The target was a cytoplasmic protein from Bacillales.

Target sequence: MEYNQQVKNRLRRIEGQLKGVLSMMEQGKDCRDVVTQLSAARSAIDRTMGVIVSSNLEQCVRESLQHGEPTEGLVQEAVQLLVKSR

Starting binder: SNMTPEERKERIKKLKIQLKHLRILLAVVKAEIAKTKRMIAALKPSAKELREDYEEGLGHFKRIKEIIEEKIKENEEEVKELES

Modelled complex:
Amino acid sequence: MEYNQQVKNRLRRIEGQLKGVLSMMEQGKDCRDVVTQLSAARSAIDRTMGVIVSSNLEQCVRESLQHGEPTEGLVQEAVQLLVKSR
Amino acid sequence: SNMTPEERKERIKKLKIQLKHLRILLAVVKAEIAKTKRMIAALKPSAKELREDYEEGLGHFKRIKEIIEEKIKENEEEVKELES
């Protein structure tokens, strides 16, 4: 699968968020503030995973229907991807 | 077309099986679109980055829906032509 620049930019933003959390720890910030920021990074990871899954499904549907592949497998793949991405 | 009667019958059968699967897939994708729209509607106006994230996923599902709907229409038209 080829990943677009938007997905990579999302991951770079998450990288920055994690660096910020490390900086807060080194500055001795309150643990509640640190956990809040870490939770935000976790949420960003979850949303990035959701975009990857939906983008992959779009590509799979487009390619499978263009090449006349069996549609039963496409239904099963779609269900698995959507369930697993939760 | 130059199909034999047996080839025509087999093509109709294949198209109908594909339509069954495509309709199931369409229902799944429509459910995801509805779910994503509800999540967007529940966002605070200030949650712009979170809204953009959900809108991107919604865009993918809407394009998937369009692709499936076009294929369903194509298969339905072919079945109608082959059965006439």
């Amino acid at each position: 699968m080829e990943y677009n620049q938007q997905v990579k930019n999302r991951l770079r933003r998450i990288e920055g968020q994690l660096k910020g959390v490390l900086s807060m720890m080194e500055q001795g910030k309150d643990c509640r503030d640190v956990v809040t920021q870490l939770s935000a990074a976790r949420s960003a990871i979850d949303r990035t995973m959701g975009v990857i899954v939906s983008s992959n499904l779009e590509q799979c549907v487009r390619e499978s229907l263009q090449h006349g592949e069996p549609t039963e497998g496409l239904v099963q793949e779609a269900v698995q991807l959507l369930v697993k991405s939760r | 077309s130059n199909m034999t009667p047996e080839e025509r019958k087999e093509r109709i059968k294949k198209l109908k099986i594909q339509l069954k699967h495509l309709r199931i897939l369409l229902a799944v994708v429509k459910a995801e679109i509805a779910k994503t729209k509800r999540m967007i509607a529940a966002l605070k106006p200030s949650a712009k980055e979170l809204r953009e994230d959900y809108e991107e996923g919604l865009g993918h599902f809407k394009r998937i829906k369009e692709i499936i709907e076009e294929k369903i229409k194509e298969n339905e038209e072919e079945v109608k032509e082959l059965e006439s």

None of these binders was made or tested, so every structure and binding effect described here is a prediction.

## Design 1: E32L and I67M

With E32L in helix 1 and I67M in helix 2, the binder was predicted to bind better than the start and became the incumbent. E32 had formed a salt bridge with target R86 and touched L82; leucine gave up the bridge and lay against both L81 and L82, a natural hydrophobic match. M67 rested on target R62, as isoleucine had. Binder V28 and A31 also gained nonpolar contacts, while H21 and L22 lost some interactions. Since the mutations came together, neither could be credited alone.

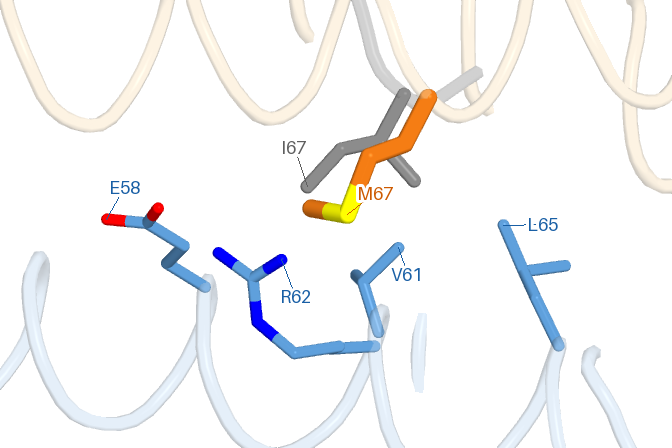
I67M, with the old side chain in gray, the new one in orange, and target E58, V61, R62 and L65 in blue. Here and below, any dashes link polar atoms that lie close in one sampled model; the text counts only contacts that most of the models share.

## Design 2: G57I

Adding G57I in helix 2 improved predicted binding, and the mutation was kept. Glycine had only grazed target S54, whereas isoleucine covered G50 and V51. A glycine in a target helix leaves room for a partner's side chain, and isoleucine probably filled it. Elsewhere, binder Y54 met target R47, and binder E49 lost its salt bridge to R13.

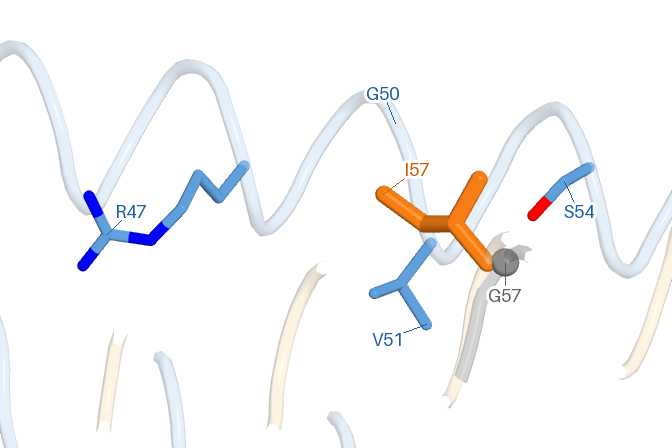
G57I beside target R47, G50, V51 and S54.

## Design 3: M67G

The M67G design was predicted to bind worse, so methionine stayed. In the incumbent it lay across target V61 and R62, while glycine managed only a faint contact with L65. Lost packing was the likely cause, though glycine may also have destabilized helix 2.

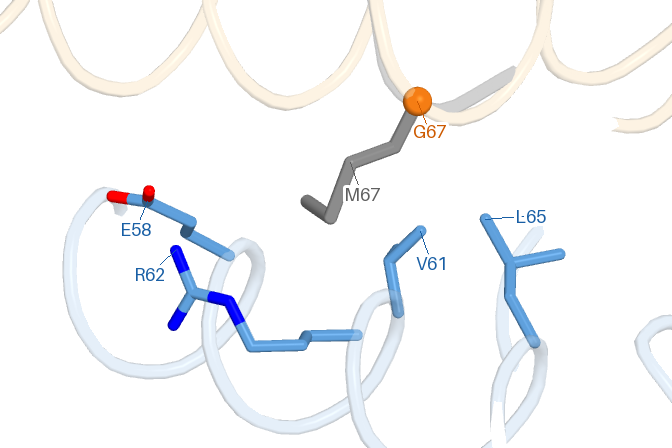
M67G with target E58, V61, R62 and L65.

## Design 4: I68V

I68V, in helix 2, was predicted to bind better and was carried forward. Both side chains merely brushed target V61 and L65, so the local contacts did not explain the gain. A hydrogen bond did appear some distance away, between binder K35 and the backbone of target R86.

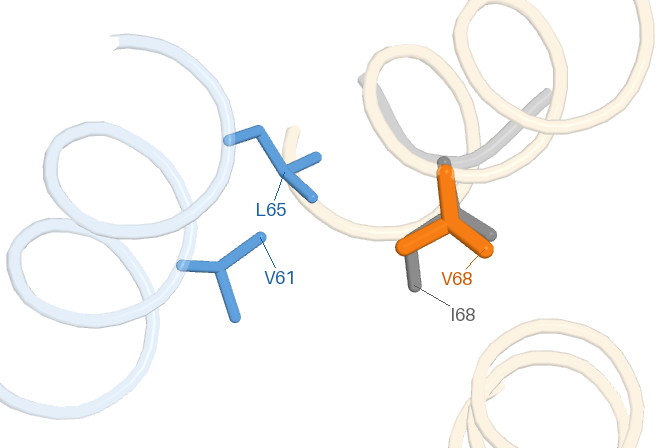
I68V near target V61 and L65.

## Design 5: V28I

Predicted binding was about the same with V28I in helix 1, and the incumbent stood. Either residue sat against target A78, V79 and L82, while binder L25 lost contact with target V75 in the mutant. Valine appeared large enough for this hydrophobic patch already.

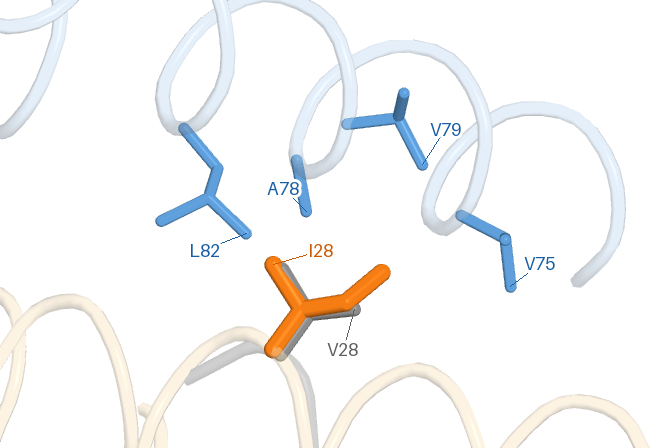
V28I with target V75, A78, V79 and L82.

## Design 6: I57L

I57L gave a design predicted to bind worse, and it was dropped. Isoleucine had fitted against target G50 and V51, but leucine only skimmed them and S54. Binder K35 also lost its hydrogen bond to the target R86 backbone. As the two side chains are the same size, shape probably mattered: isoleucine branches nearer the backbone, which may have suited this close approach of helices.

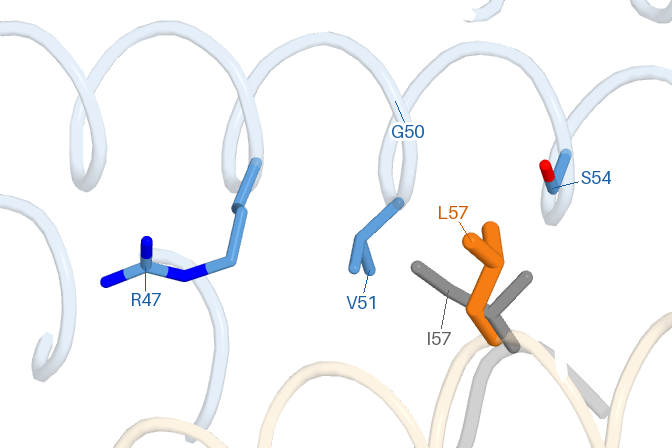
I57L facing target R47, G50, V51 and S54.

## Design 7: L50A

With L50A in helix 2, the design was predicted to bind better and replaced the incumbent. Alanine kept the contact that leucine had made with target R47, leaving no clear explanation in the contacts. One possibility was that less hydrophobic bulk suited the surroundings of a charged arginine.

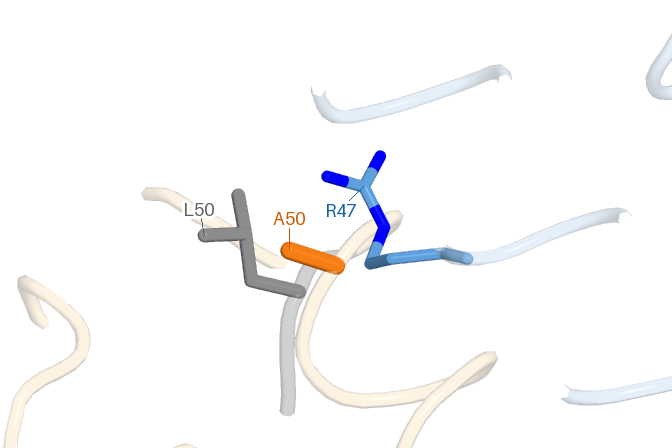
L50A next to target R47.

## Design 8: I64W

I64W, in helix 2, was predicted to bind far worse and was discarded. Isoleucine had nestled among target L57, E58 and V61. Tryptophan kept V61 but left the others and reached toward A78, and binder V28 came away from target V79. The large ring system probably could not fit the original site and disturbed the neighboring packing.

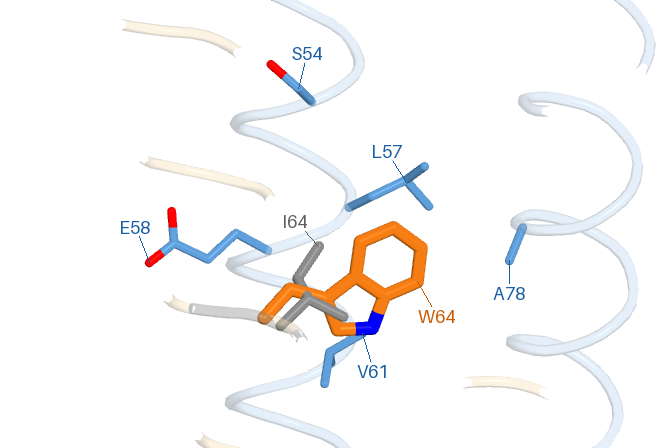
I64W among target S54, L57, E58, V61 and A78.

## Design 9: H21Y

H21Y in helix 1 made little difference to predicted binding, so histidine remained. Tyrosine preserved the contacts with target T71 and E72 and added V75, while binder K35 gained a hydrogen bond to the target L82 backbone. Extra contacts alone were evidently not enough to improve the prediction.

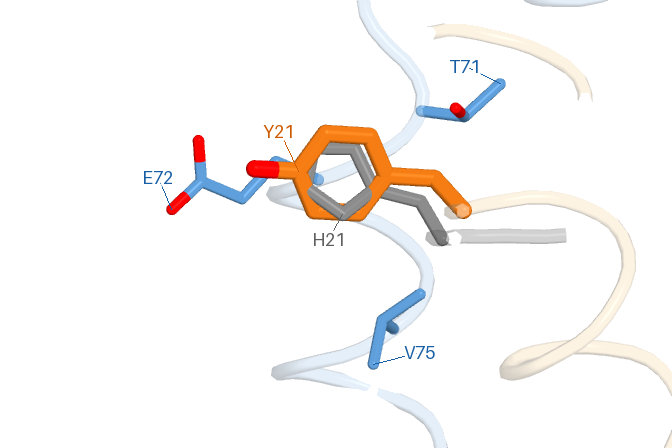
H21Y alongside target T71, E72 and V75.

## Design 10: K35L

The K35L design, altered in helix 1, was predicted to bind about as well as the incumbent and was not adopted. Lysine had lain along target S85 and R86, hydrogen bonding to the serine's side chain and backbone. Leucine simply touched S85. Those hydrogen bonds, made to a terminal loop that may be mobile, seemed to be worth little.

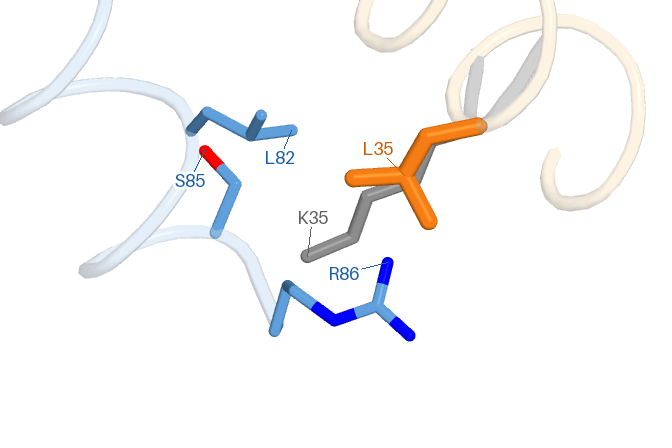
K35L with target L82, S85 and R86.

## Design 11: D53E

D53E in helix 2 left predicted binding essentially unchanged, and aspartate was retained. Both acids formed salt bridges with target R10 and R47, whose long, flexible side chains presumably accommodated the extra methylene. Binder Q18 also picked up a contact with target T71.

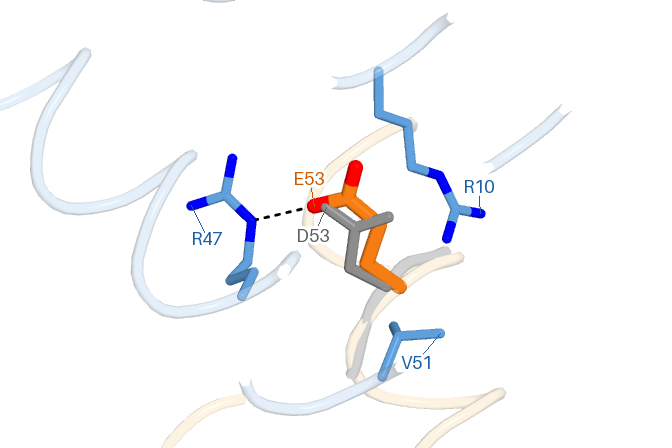
D53E near target R10, R47 and V51.

## Design 12: L22K

With L22K in helix 1, the design was predicted to bind much as before, and the incumbent held. Leucine had scarcely reached target L65 and T71. Lysine settled against T71, while binder M67 lost contact with target V61. Tolerance of a new charge suggested that position 22 lay at the rim of the interface.

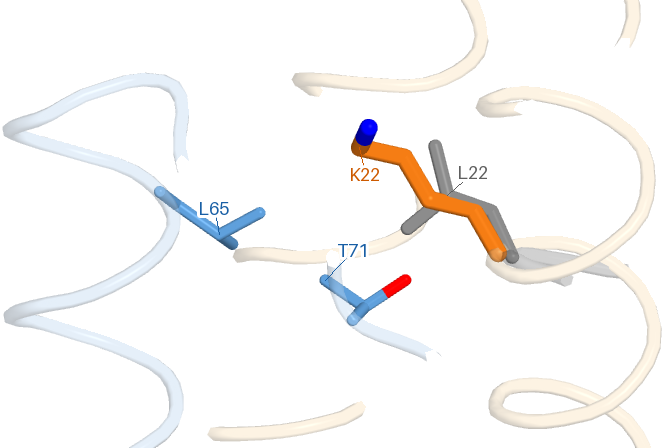
L22K beside target L65 and T71.

## Design 13: K35R

K35R was predicted to bind neither better nor worse, so lysine stayed. Arginine exchanged the contacts with target S85 and R86 for hydrogen bonds to the backbone of L81 and L82, and leaned on L82. Together with K35L, this implied that no particular interaction at position 35 was essential.

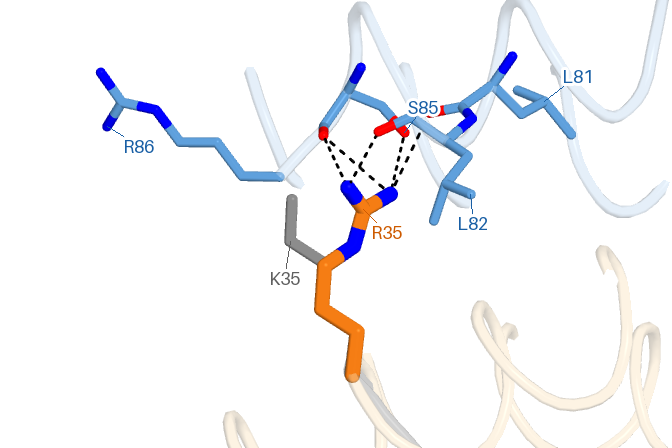
K35R with target L81, L82, S85 and R86.

## Design 14: A31L

Introducing A31L in helix 1 had no clear effect on predicted binding, and it was not kept. Leucine met target L82 just as alanine had, and binder Q18 gained contact with target T71. The larger side chain found no new partner, which may be why it added nothing.

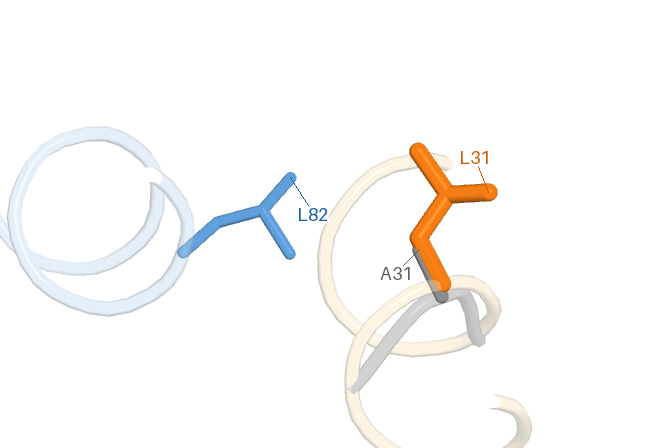
A31L next to target L82.

## Design 15: D53Q

The D53Q design was predicted to bind on a par with the incumbent, which remained in place. Glutamine lost the salt bridges to target R10 and R47 but still touched both and hydrogen bonded to R47. A neutral polar residue apparently served as well as an acid.

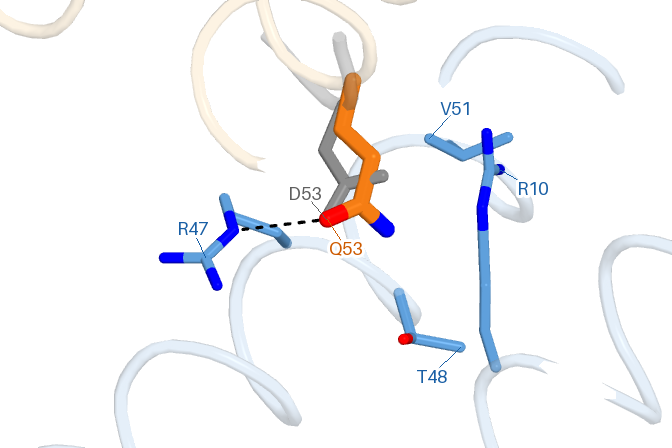
D53Q with target R10, R47, T48 and V51.

## Design 16: D53S

Predicted binding stayed roughly level with D53S, and the incumbent was unchanged. In place of aspartate's salt bridges, serine hydrogen bonded to target R10 and touched R47. Binder E49 switched its ionic pairing from target R13 to R10 and R47. That may have compensated, although D53Q had already suggested that the charge at position 53 was dispensable.

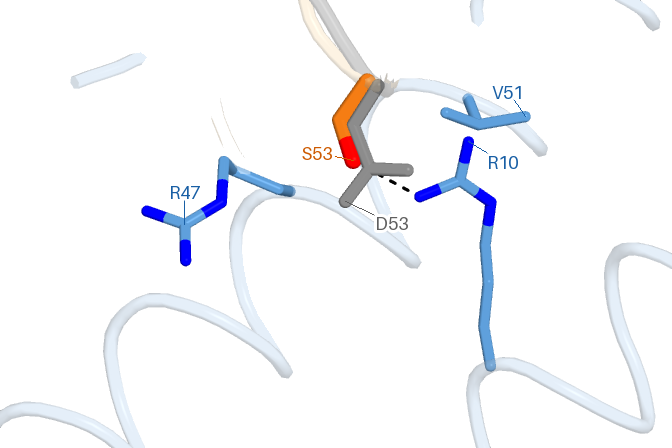
D53S near target R10, R47 and V51.

## What the predictions favored

The best overall was design 7, which carried E32L, L50A, G57I, I67M and I68V. It was predicted to bind far better than the start, and its interface was modelled with confidence.

Final binder: SNMTPEERKERIKKLKIQLKHLRILLAVVKALIAKTKRMIAALKPSAKEAREDYEEILGHFKRIKEMVEEKIKENEEEVKELES

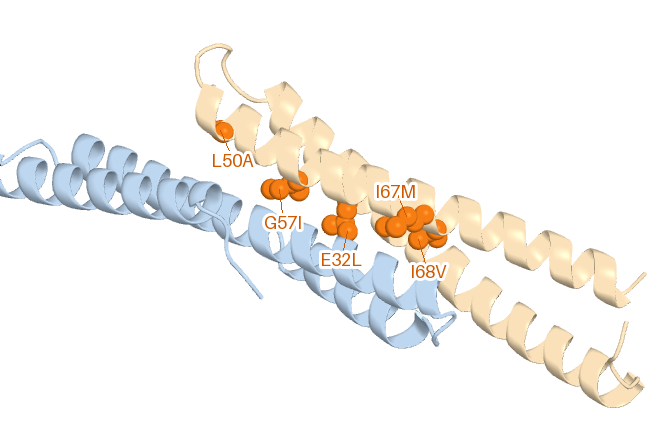
The final complex, with the target in pale blue, the binder in pale orange and side chains that differ from the start as orange spheres.

The predictions favored well-fitted hydrophobic side chains along binder helix 2: isoleucine at 57 over target G50 and V51, isoleucine at 64 against L57, E58 and V61, and a substantial side chain such as methionine at 67 across V61 and R62. Smaller residues were preferred at binder positions 50 and 68, for unclear reasons. On helix 1, nonpolar V28, A31 and L32 covered the target patch of A78, V79, L81 and L82, though E32L was never assessed alone.

Polar contacts, where varied, were more forgiving. Binder E49, D53 and E56 faced the target's arginines at 10, 13 and 47, yet position 53 accepted acidic or neutral polar residues, and binder position 35 accepted lysine, arginine or leucine. Extra bulk at binder positions 21, 28 and 31 brought no predicted benefit. The binder substitutions to avoid were glycine at 67, glycine or leucine at 57 and, above all, tryptophan at 64.